The target was a DUF2267 domain-containing protein from an unclassified Brevundimonas.

Target sequence: MSETQLPIAGLIKIACIRSGLDADTVTRILTFALGLVDRHAAPEAARRLYDAVPGSEALARSPAAGPQKSGGGLFSGIMRGAAGLSGPAISEAMGAADALKKDGVDRDTLSRTLKATRRAVEFKTGHDFVGDALKTIPGVGKLMGAD

Starting minibinder sequence: PSDAEKERVIAKHRRKLDHHLASNPGLSPASRAFREVLFRRLERPVHAARTDDDVREAADYFLALLN

Here is the predicted structure of the unmutated complex.
Amino acid sequence: MSETQLPIAGLIKIACIRSGLDADTVTRILTFALGLVDRHAAPEAARRLYDAVPGSEALARSPAAGPQKSGGGLFSGIMRGAAGLSGPAISEAMGAADALKKDGVDRDTLSRTLKATRRAVEFKTGHDFVGDALKTIPGVGKLMGAD
Amino acid sequence: PSDAEKERVIAKHRRKLDHHLASNPGLSPASRAFREVLFRRLERPVHAARTDDDVREAADYFLALLN
């Protein structure tokens, strides 16, 4: 592994430290997030992230990374799109958040965990590869700007 | 945190880095230089920190790289 890379196991470890969540829960959070990147981010930005975080592509393409549907349906996705919140990526993000909440991960903890993940990658690699990938996903970039 | 507290944290982590480098004499010059870069990446956020948690966050990232 290059010294300028952050292997997925190291990322999970840091996220556990910052969130207080166990490794299985952090792994599930990261797997949902990586799946979203794999399906919706610009391919070049996703590739750069995968190269920076060895093991992340395998998680992103695993069955567990599959889209989680929100109960809000197509109408809610259309209304969010009209307000500048793009449809399919936002719907999948909300579905993932809903699934995690059922497992006891509230929205605030989820937000802090993902923020710590993004910052850890930038700290180790010197570049915000997570932020770059997320900025290419329609609608998601606006949500990140709120943080 | 006060400037004095920030300097104490930076000095503490400098000592941890020096111990790590001394304990790993087989590291290449490039690997040693990279760890010096990571230490500088700790310094900036610590100096900019507004809360004790901001300092702990920077330290957590740096320390995880020494394991």
């Amino acid at each position: 592994m290059s010294e300028t890379q952050l292997p997925i196991a190291g990322l999970i470890k840091i996220a556990c430290i910052r969130s207080g969540l166990d490794a299985d829960t952090v792994t599930r959070i990261l797997t949902f997030a990586l799946g979203l990147v794999d399906r919706h981010a610009a391919p070049e930005a996703a590739r750069r992230l995968y190269d920076a975080v060895p093991g992340s592509e395998a998680l992103a393409r695993s069955p567990a990374a599959g889209p989680q549907k929100s109960g809000g349906g197509l109408f809610s996705g259309i209304m969010r799109g009209a307000a500048g919140l793009s449809g399919p990526a936002i719907s999948e993000a909300m579905g993932a958040a809903d699934a995690l909440k059922k497992d006891g991960v509230d929205r605030d903890t989820l937000s802090r965990t993902l923020k710590a993940t993004r910052r850890a990658v930038e700290f180790k690699t010197g570049h915000d590869f997570v932020g770059d990938a997320l900025k290419t996903i329609p609608g998601v970039g606006k949500l990140m700007g709120a943080d | 945190p006060s400037d004095a507290e920030k300097e104490r944290v930076i000095a503490k982590h400098r000592r941890k880095l020096d111990h790590h480098l001394a304990s790993n004499p087989g590291l290449s010059p490039a690997s040693r230089a990279f760890r010096e870069v990571l230490f500088r990446r700790l310094e900036r956020p610590v100096h900019a920190a507004r809360t004790d948690d901001d300092v702990r966050e920077a330290a957590d990232y740096f320390l995880a790289l020494l394991n």

All structures and binding effects described here were predicted by computation, and none was measured experimentally.

## Trial 1: Tyr61

The starting design, serving as the template, received phenylalanine in place of Tyr61, a helix 3 residue that lay against the target's Ile14, Arg18, Arg119, Ala120 and Phe123. The variant was predicted to lose affinity and was set aside. No reliable binding pose emerged, so the contacts could not explain the cost of removing the hydroxyl in this background.

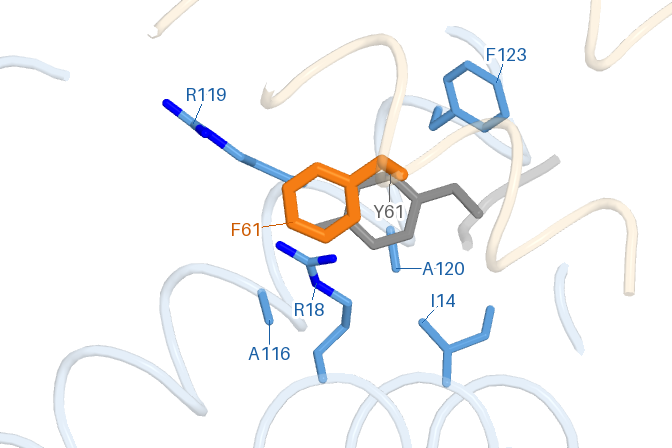
Phenylalanine (orange) in place of binder Tyr61 (gray), with target Ile14, Arg18, Ala116, Arg119, Ala120 and Phe123 in blue. In every panel, a dashed line is a polar contact in that particular model; the discussion ignores those that don't recur across predictions.

## Trial 2: Glu57

Aspartate was put in place of Glu57, which reached from helix 3 to rest on target Arg18 and form a salt bridge with target Arg119. The substitution reduced predicted affinity and was not kept. The binder's placement became uncertain. Aspartate has the same charge but is a methylene shorter, which suggested that reach mattered here.

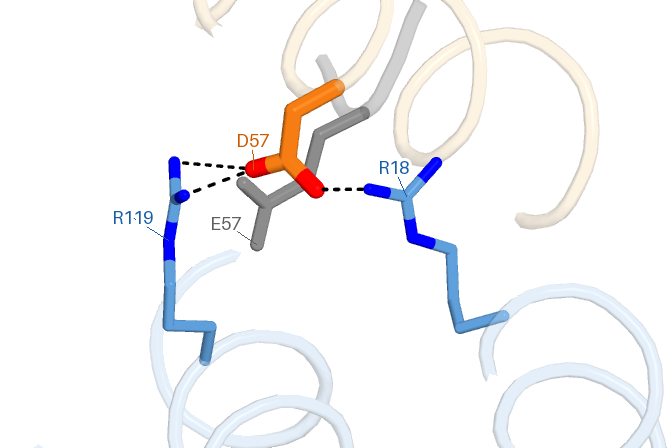
Aspartate in place of binder Glu57, with target Arg18 and Arg119.

## Trial 3: Glu57

The binder was given leucine in place of Glu57, the acid beside target Arg18 and Arg119. What followed was an impairment of modelled binding, and the template stood. The complex could not be modelled with confidence, but a nonpolar side chain presumably had no way to replace the salt bridge.

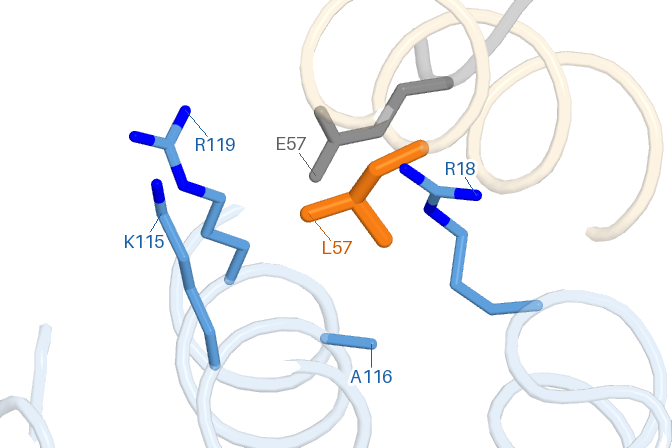
Leucine in place of binder Glu57, with target Arg18, Lys115, Ala116 and Arg119.

## Trial 4: Asp60

Phenylalanine went in place of Asp60 on helix 3, which touched the target's Ile17 and Arg18 and paired with the latter's charge. This variant was expected to bind more weakly and was dropped. Its pose was unresolved; any nonpolar contact the ring offered probably failed to repay the lost ion pair.

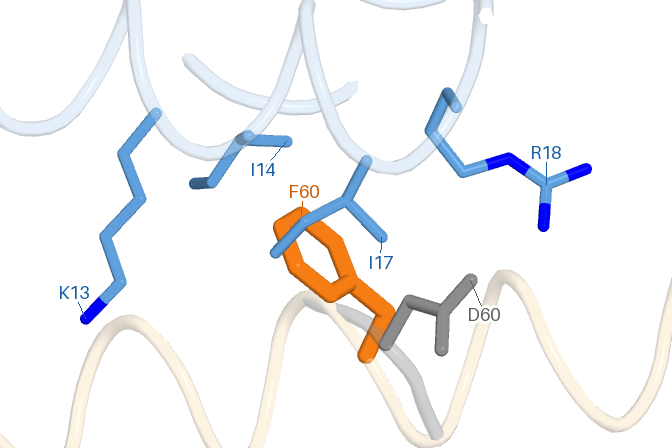
Phenylalanine in place of binder Asp60, overlaid on the template's pose, with target Lys13, Ile14, Ile17 and Arg18.

## Trial 5: Asp53 and Leu65

Helix 3 received glutamate in place of both Asp53, a salt-bridge partner of target Arg18, and Leu65, which leaned on target Phe123 and Lys124. Together the substitutions lowered computed affinity, and neither was kept. No dependable pose was found. A charge beside the target's aromatic ring may have been unfavorable, although the two effects could not be separated.

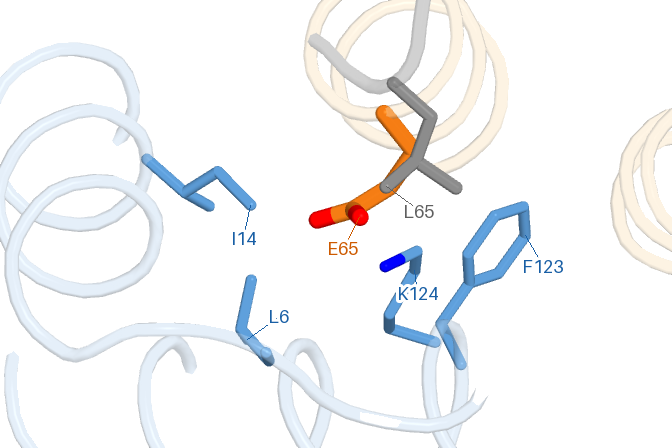
Glutamate in place of binder Leu65, overlaid on the template's pose, with target Leu6, Ile14, Phe123 and Lys124.

## Trial 6: Pro45

The binder was changed by isoleucine in place of Pro45, a helix 2 residue with no consistent target contact. The result was an enhancement of predicted binding, and this variant became the template.

Ile45 packed against target Phe123, while binder Tyr61 gained a hydrogen bond to the backbone of target Ala116. The larger hydrophobic side chain probably helped cover the target's ring. Removing proline, which cannot donate a backbone hydrogen bond, may also have steadied the helix.

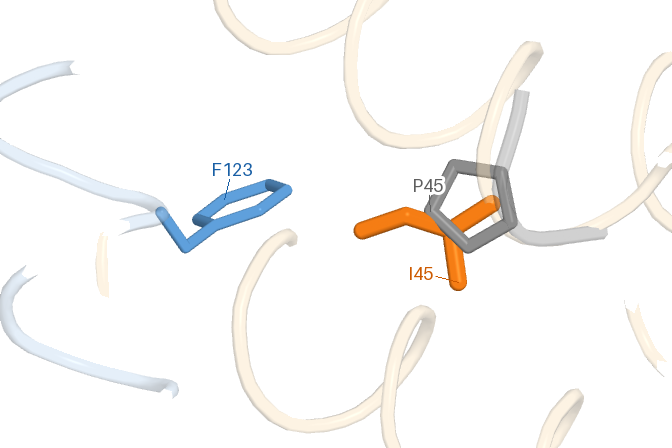
Isoleucine in place of binder Pro45, with target Phe123.

## Trial 7: Phe34 and Glu57

The new template received serine in place of Phe34 and aspartate in place of Glu57. Phe34, on helix 2, had contacted target Glu3, Thr4 and Lys124, while Glu57 had engaged target Arg18 and Arg119. The variant was predicted to lose a great deal of affinity and was discarded. It could not be placed reliably on the target. Aspartate had already been unfavorable alone, and the serine's share of the loss remained unknown.

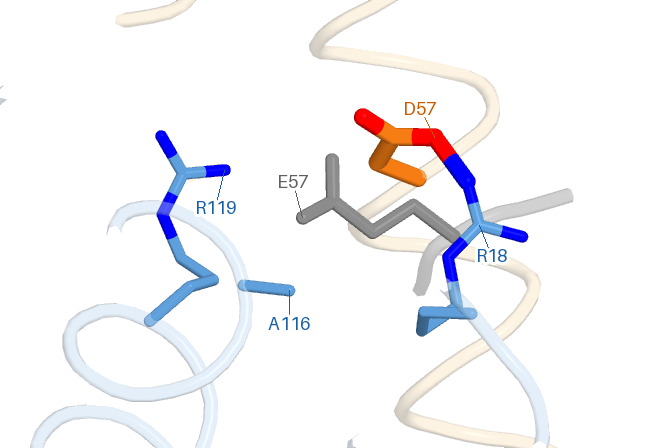
Aspartate in place of binder Glu57, with target Arg18, Ala116 and Arg119.

## Trial 8: Leu42 and Tyr61

Phenylalanine was put in place of both Leu42 and Tyr61. Leu42, on helix 2, had only grazed target Phe123. Tyr61 had sat among target Ile14, Arg18, Arg119, Ala120 and Phe123, hydrogen bonding to the backbone of target Ala116. The paired substitutions greatly enhanced predicted affinity and joined Ile45 in the template.

Phe42 now packed against target Phe123. Phe61 gave up the hydrogen bond but kept the tyrosine's packing partners, and binder Glu57 added a salt bridge to target Arg18. Fuller enclosure of the target's ring was a plausible reason for the gain. Phe61 alone had been unfavorable in the starting design, so its effect may have depended on its neighbors, but Phe42 was never tested alone and the credit belonged to the pair.

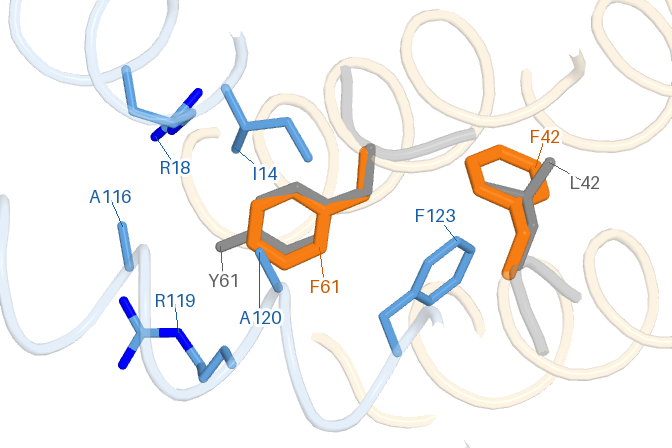
Phenylalanine in place of binder Leu42 and Tyr61, with target Ile14, Arg18, Ala116, Arg119, Ala120 and Phe123.

## Trial 9: Phe61

The binder took alanine in place of Phe61, whose ring spanned target Ile14, Arg18, Arg119, Ala120 and Phe123. A severe impairment of computed binding followed, so Phe61 stayed. The variant had no trustworthy pose. A methyl group probably left empty much of the space that the ring had filled against the target's helices.

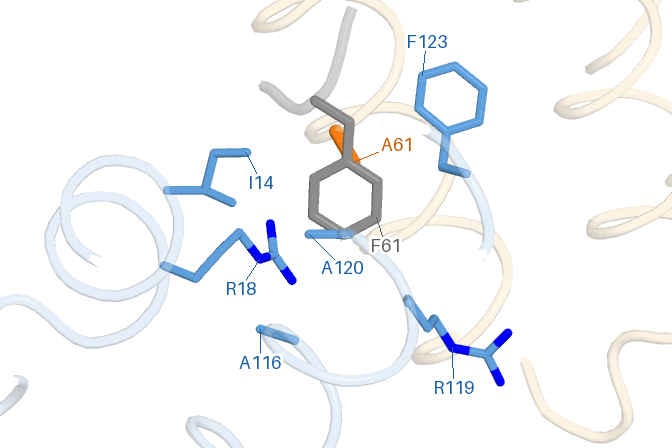
Alanine in place of binder Phe61, with target Ile14, Arg18, Ala116, Arg119, Ala120 and Phe123.

## Trial 10: Asp53

Phenylalanine was tried in place of Asp53, which formed a salt bridge with target Arg18. The variant was expected to bind far more weakly and was not adopted.

Phe53 merely brushed target Lys115. Binder Glu57 lost its packing and salt bridge with target Arg18, and binder Phe34 left target Thr4. Binder Arg41 gained a hydrogen bond to the backbone of target Glu3 and contact with target Gly126, while binder Ile45 reached target Glu122. These additions apparently could not offset the disrupted charge network around Arg18.

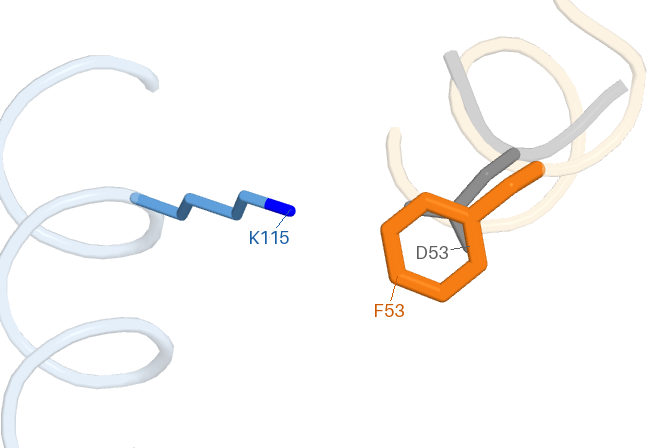
Phenylalanine in place of binder Asp53, with the template overlaid on the new pose beside target Lys115.

## Trial 11: Phe34

Glutamine went in place of Phe34, which in this template rested on target Thr4 and Lys124. The substitution was roughly neutral for predicted affinity, and the template was retained. Gln34 exchanged the ring's packing for a hydrogen bond to the backbone of target Lys124, seemingly an even trade.

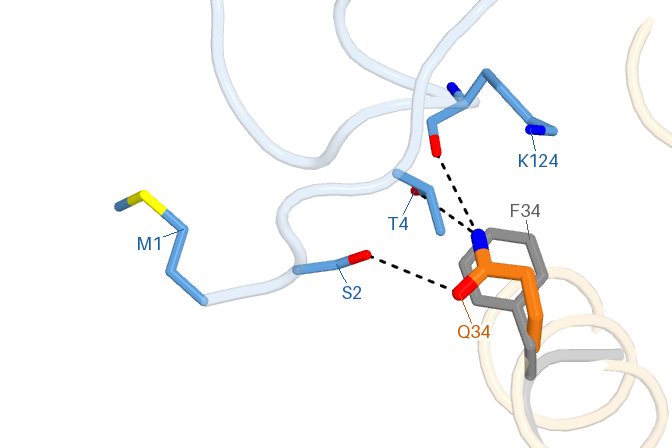
Glutamine in place of binder Phe34, with target Met1, Ser2, Thr4 and Lys124.

## Trial 12: Glu57

The binder was given glutamine in place of Glu57, which by now packed and formed salt bridges with both target Arg18 and Arg119. Modelled binding was sharply impaired, and glutamate remained. The bound arrangement was uncertain, but because glutamine is similar in size and uncharged, the loss pointed to a need for the negative charge.

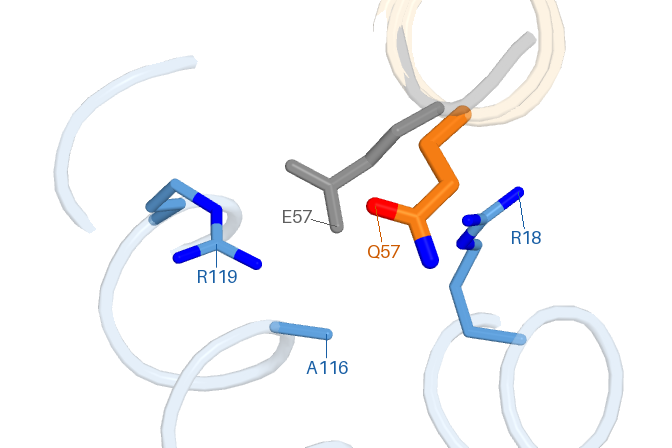
Glutamine in place of binder Glu57, overlaid on the template's pose, with target Arg18, Ala116 and Arg119.

## Trial 13: Phe42 and Phe61

Leucine was put in place of both Phe42 and Phe61. Each ring had touched target Phe123, with Phe61 also meeting target Ile14, Arg18, Arg119 and Ala120. The variant was predicted to lose much of its affinity and was rejected.

Leu42 scarcely reached target Phe123. Leu61 held on to target Arg119, Ala120 and Phe123 but lost Ile14 and Arg18, and binder Asp60 parted from target Ile17. Hydrophobic character alone thus seemed insufficient for this pair, probably because the smaller side chains could not span the site.

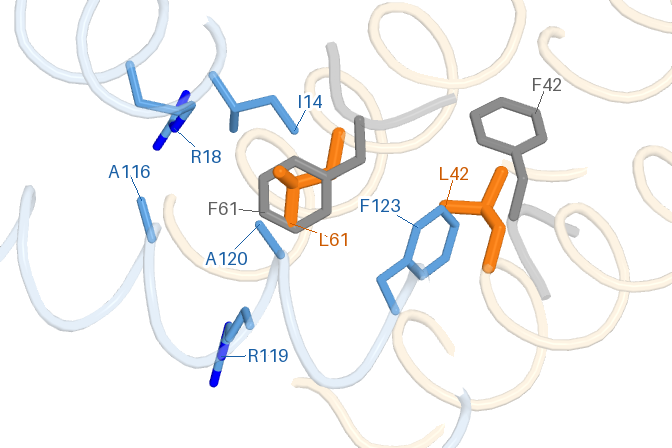
Leucine in place of binder Phe42 and Phe61, with target Ile14, Arg18, Ala116, Arg119, Ala120 and Phe123.

## Trial 14: Arg41 and Leu65

Glutamate went in place of both Arg41 and Leu65. Arg41, on helix 2, had lain against target Phe123 and hydrogen bonded to the backbone of that residue and Lys124. Leu65 had contacted target Ile14, Phe123 and Lys124. The substitutions greatly reduced computed affinity and were abandoned.

No convincing pose remained. Glutamate cannot donate arginine's hydrogen bonds to backbone carbonyls, and it is a poor substitute for leucine on a nonpolar surface, so either change could have been responsible.

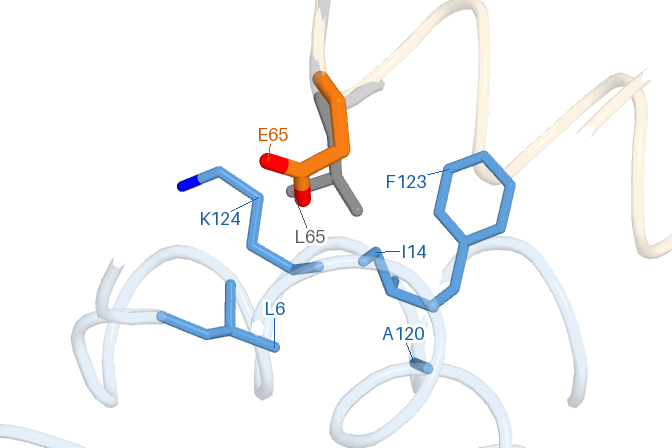
Glutamate in place of binder Leu65, overlaid on the template's pose, with target Leu6, Ile14, Ala120, Phe123 and Lys124.

## Trial 15: Phe34

The binder was changed by tyrosine in place of Phe34, the ring against target Thr4 and Lys124. There was essentially no net effect on predicted binding, and Phe34 was kept. Tyr34 preserved those contacts, touched target Glu3 and hydrogen bonded to the backbone of target Lys124. The additions brought no evident benefit, perhaps because the polar groups were equally well satisfied by water.

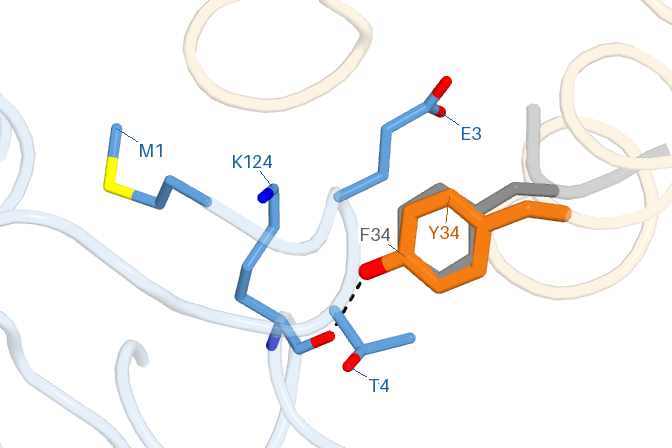
Tyrosine in place of binder Phe34, with target Met1, Glu3, Thr4 and Lys124.

## Trial 16: Glu57

The current template received aspartate in place of Glu57, which bridged target Arg18 and Arg119. The variant was expected to suffer a large loss of affinity and was not carried forward.

Asp57 paired only with Arg119, and the binder shifted. Its Asp53 lost the salt bridge to target Arg18, its Asp60 left target Ile17, and its Phe34 left target Thr4. New contacts joined binder Arg41 and Arg44 to target Gly126, and binder Ile45 to target Glu122. The shorter acid apparently could not hold both arginines at once.

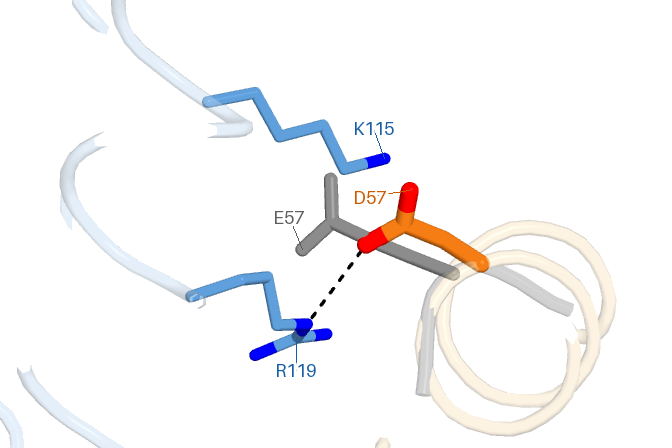
Aspartate in place of binder Glu57, with the template overlaid on the new pose beside target Lys115 and Arg119.

## Trial 17: Phe42 and Phe61

Methionine was put in place of Phe42, a neighbor of target Phe123, and threonine in place of Phe61, which touched that same ring along with target Ile14, Arg18, Arg119 and Ala120. The substitutions steeply reduced predicted affinity, leaving the template unchanged. The binding geometry was left in doubt. A flexible chain and a small polar one probably could not reproduce the rings' broad packing, though their separate costs were unknown.

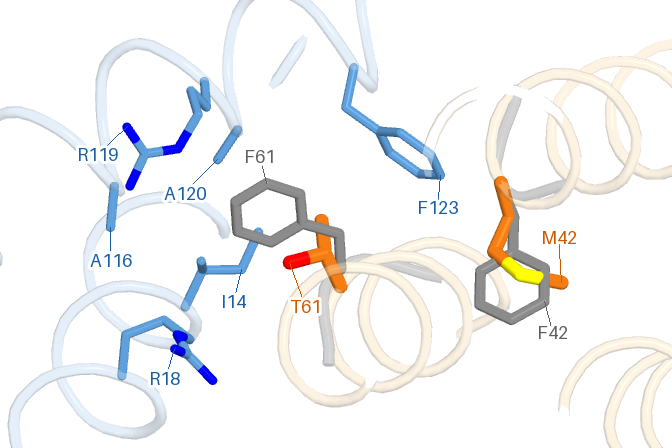
Methionine in place of binder Phe42 and threonine in place of Phe61, overlaid on the template's pose, with target Ile14, Arg18, Ala116, Arg119, Ala120 and Phe123.

## The final design and the target's preferences

The best design came from trial 8, with isoleucine in place of Pro45 and phenylalanine in place of both Leu42 and Tyr61. It was predicted to bind far better than the starting design, through a confidently modelled interface.

Final sequence: PSDAEKERVIAKHRRKLDHHLASNPGLSPASRAFREVLFRRFERIVHAARTDDDVREAADFFLALLN

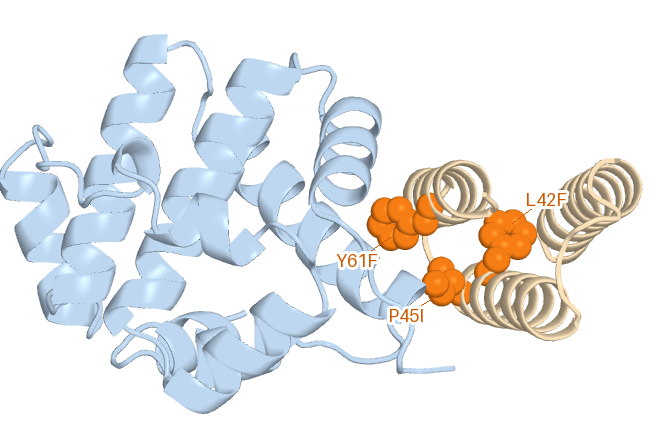
The final complex, with the target in pale blue, the binder in pale orange and the substituted side chains as orange spheres.

The predictions favored a hydrophobic enclosure for target Phe123, built from binder Leu38, Phe42, Ile45, Phe61, Phe62 and Leu65. Isoleucine was preferred to proline at 45, and phenylalanines at 42 and 61 did best as a pair, with the latter reaching across to target Ile14 and Arg18. Binder Arg41 supplied hydrogen bonds to the nearby target backbone, although its contribution was never isolated.

They also favored acids at binder positions 53, 57 and 60, facing target Arg18 and Arg119, with both the length and the charge of glutamate at 57. Binder position 34 was more permissive, accepting phenylalanine, tyrosine or glutamine about equally. The changes to avoid, according to the predictions, were uncharged replacements for those acids, a shorter acid at 57, smaller side chains at 61 alone or together with 42, and the tested combinations that put glutamate at 65.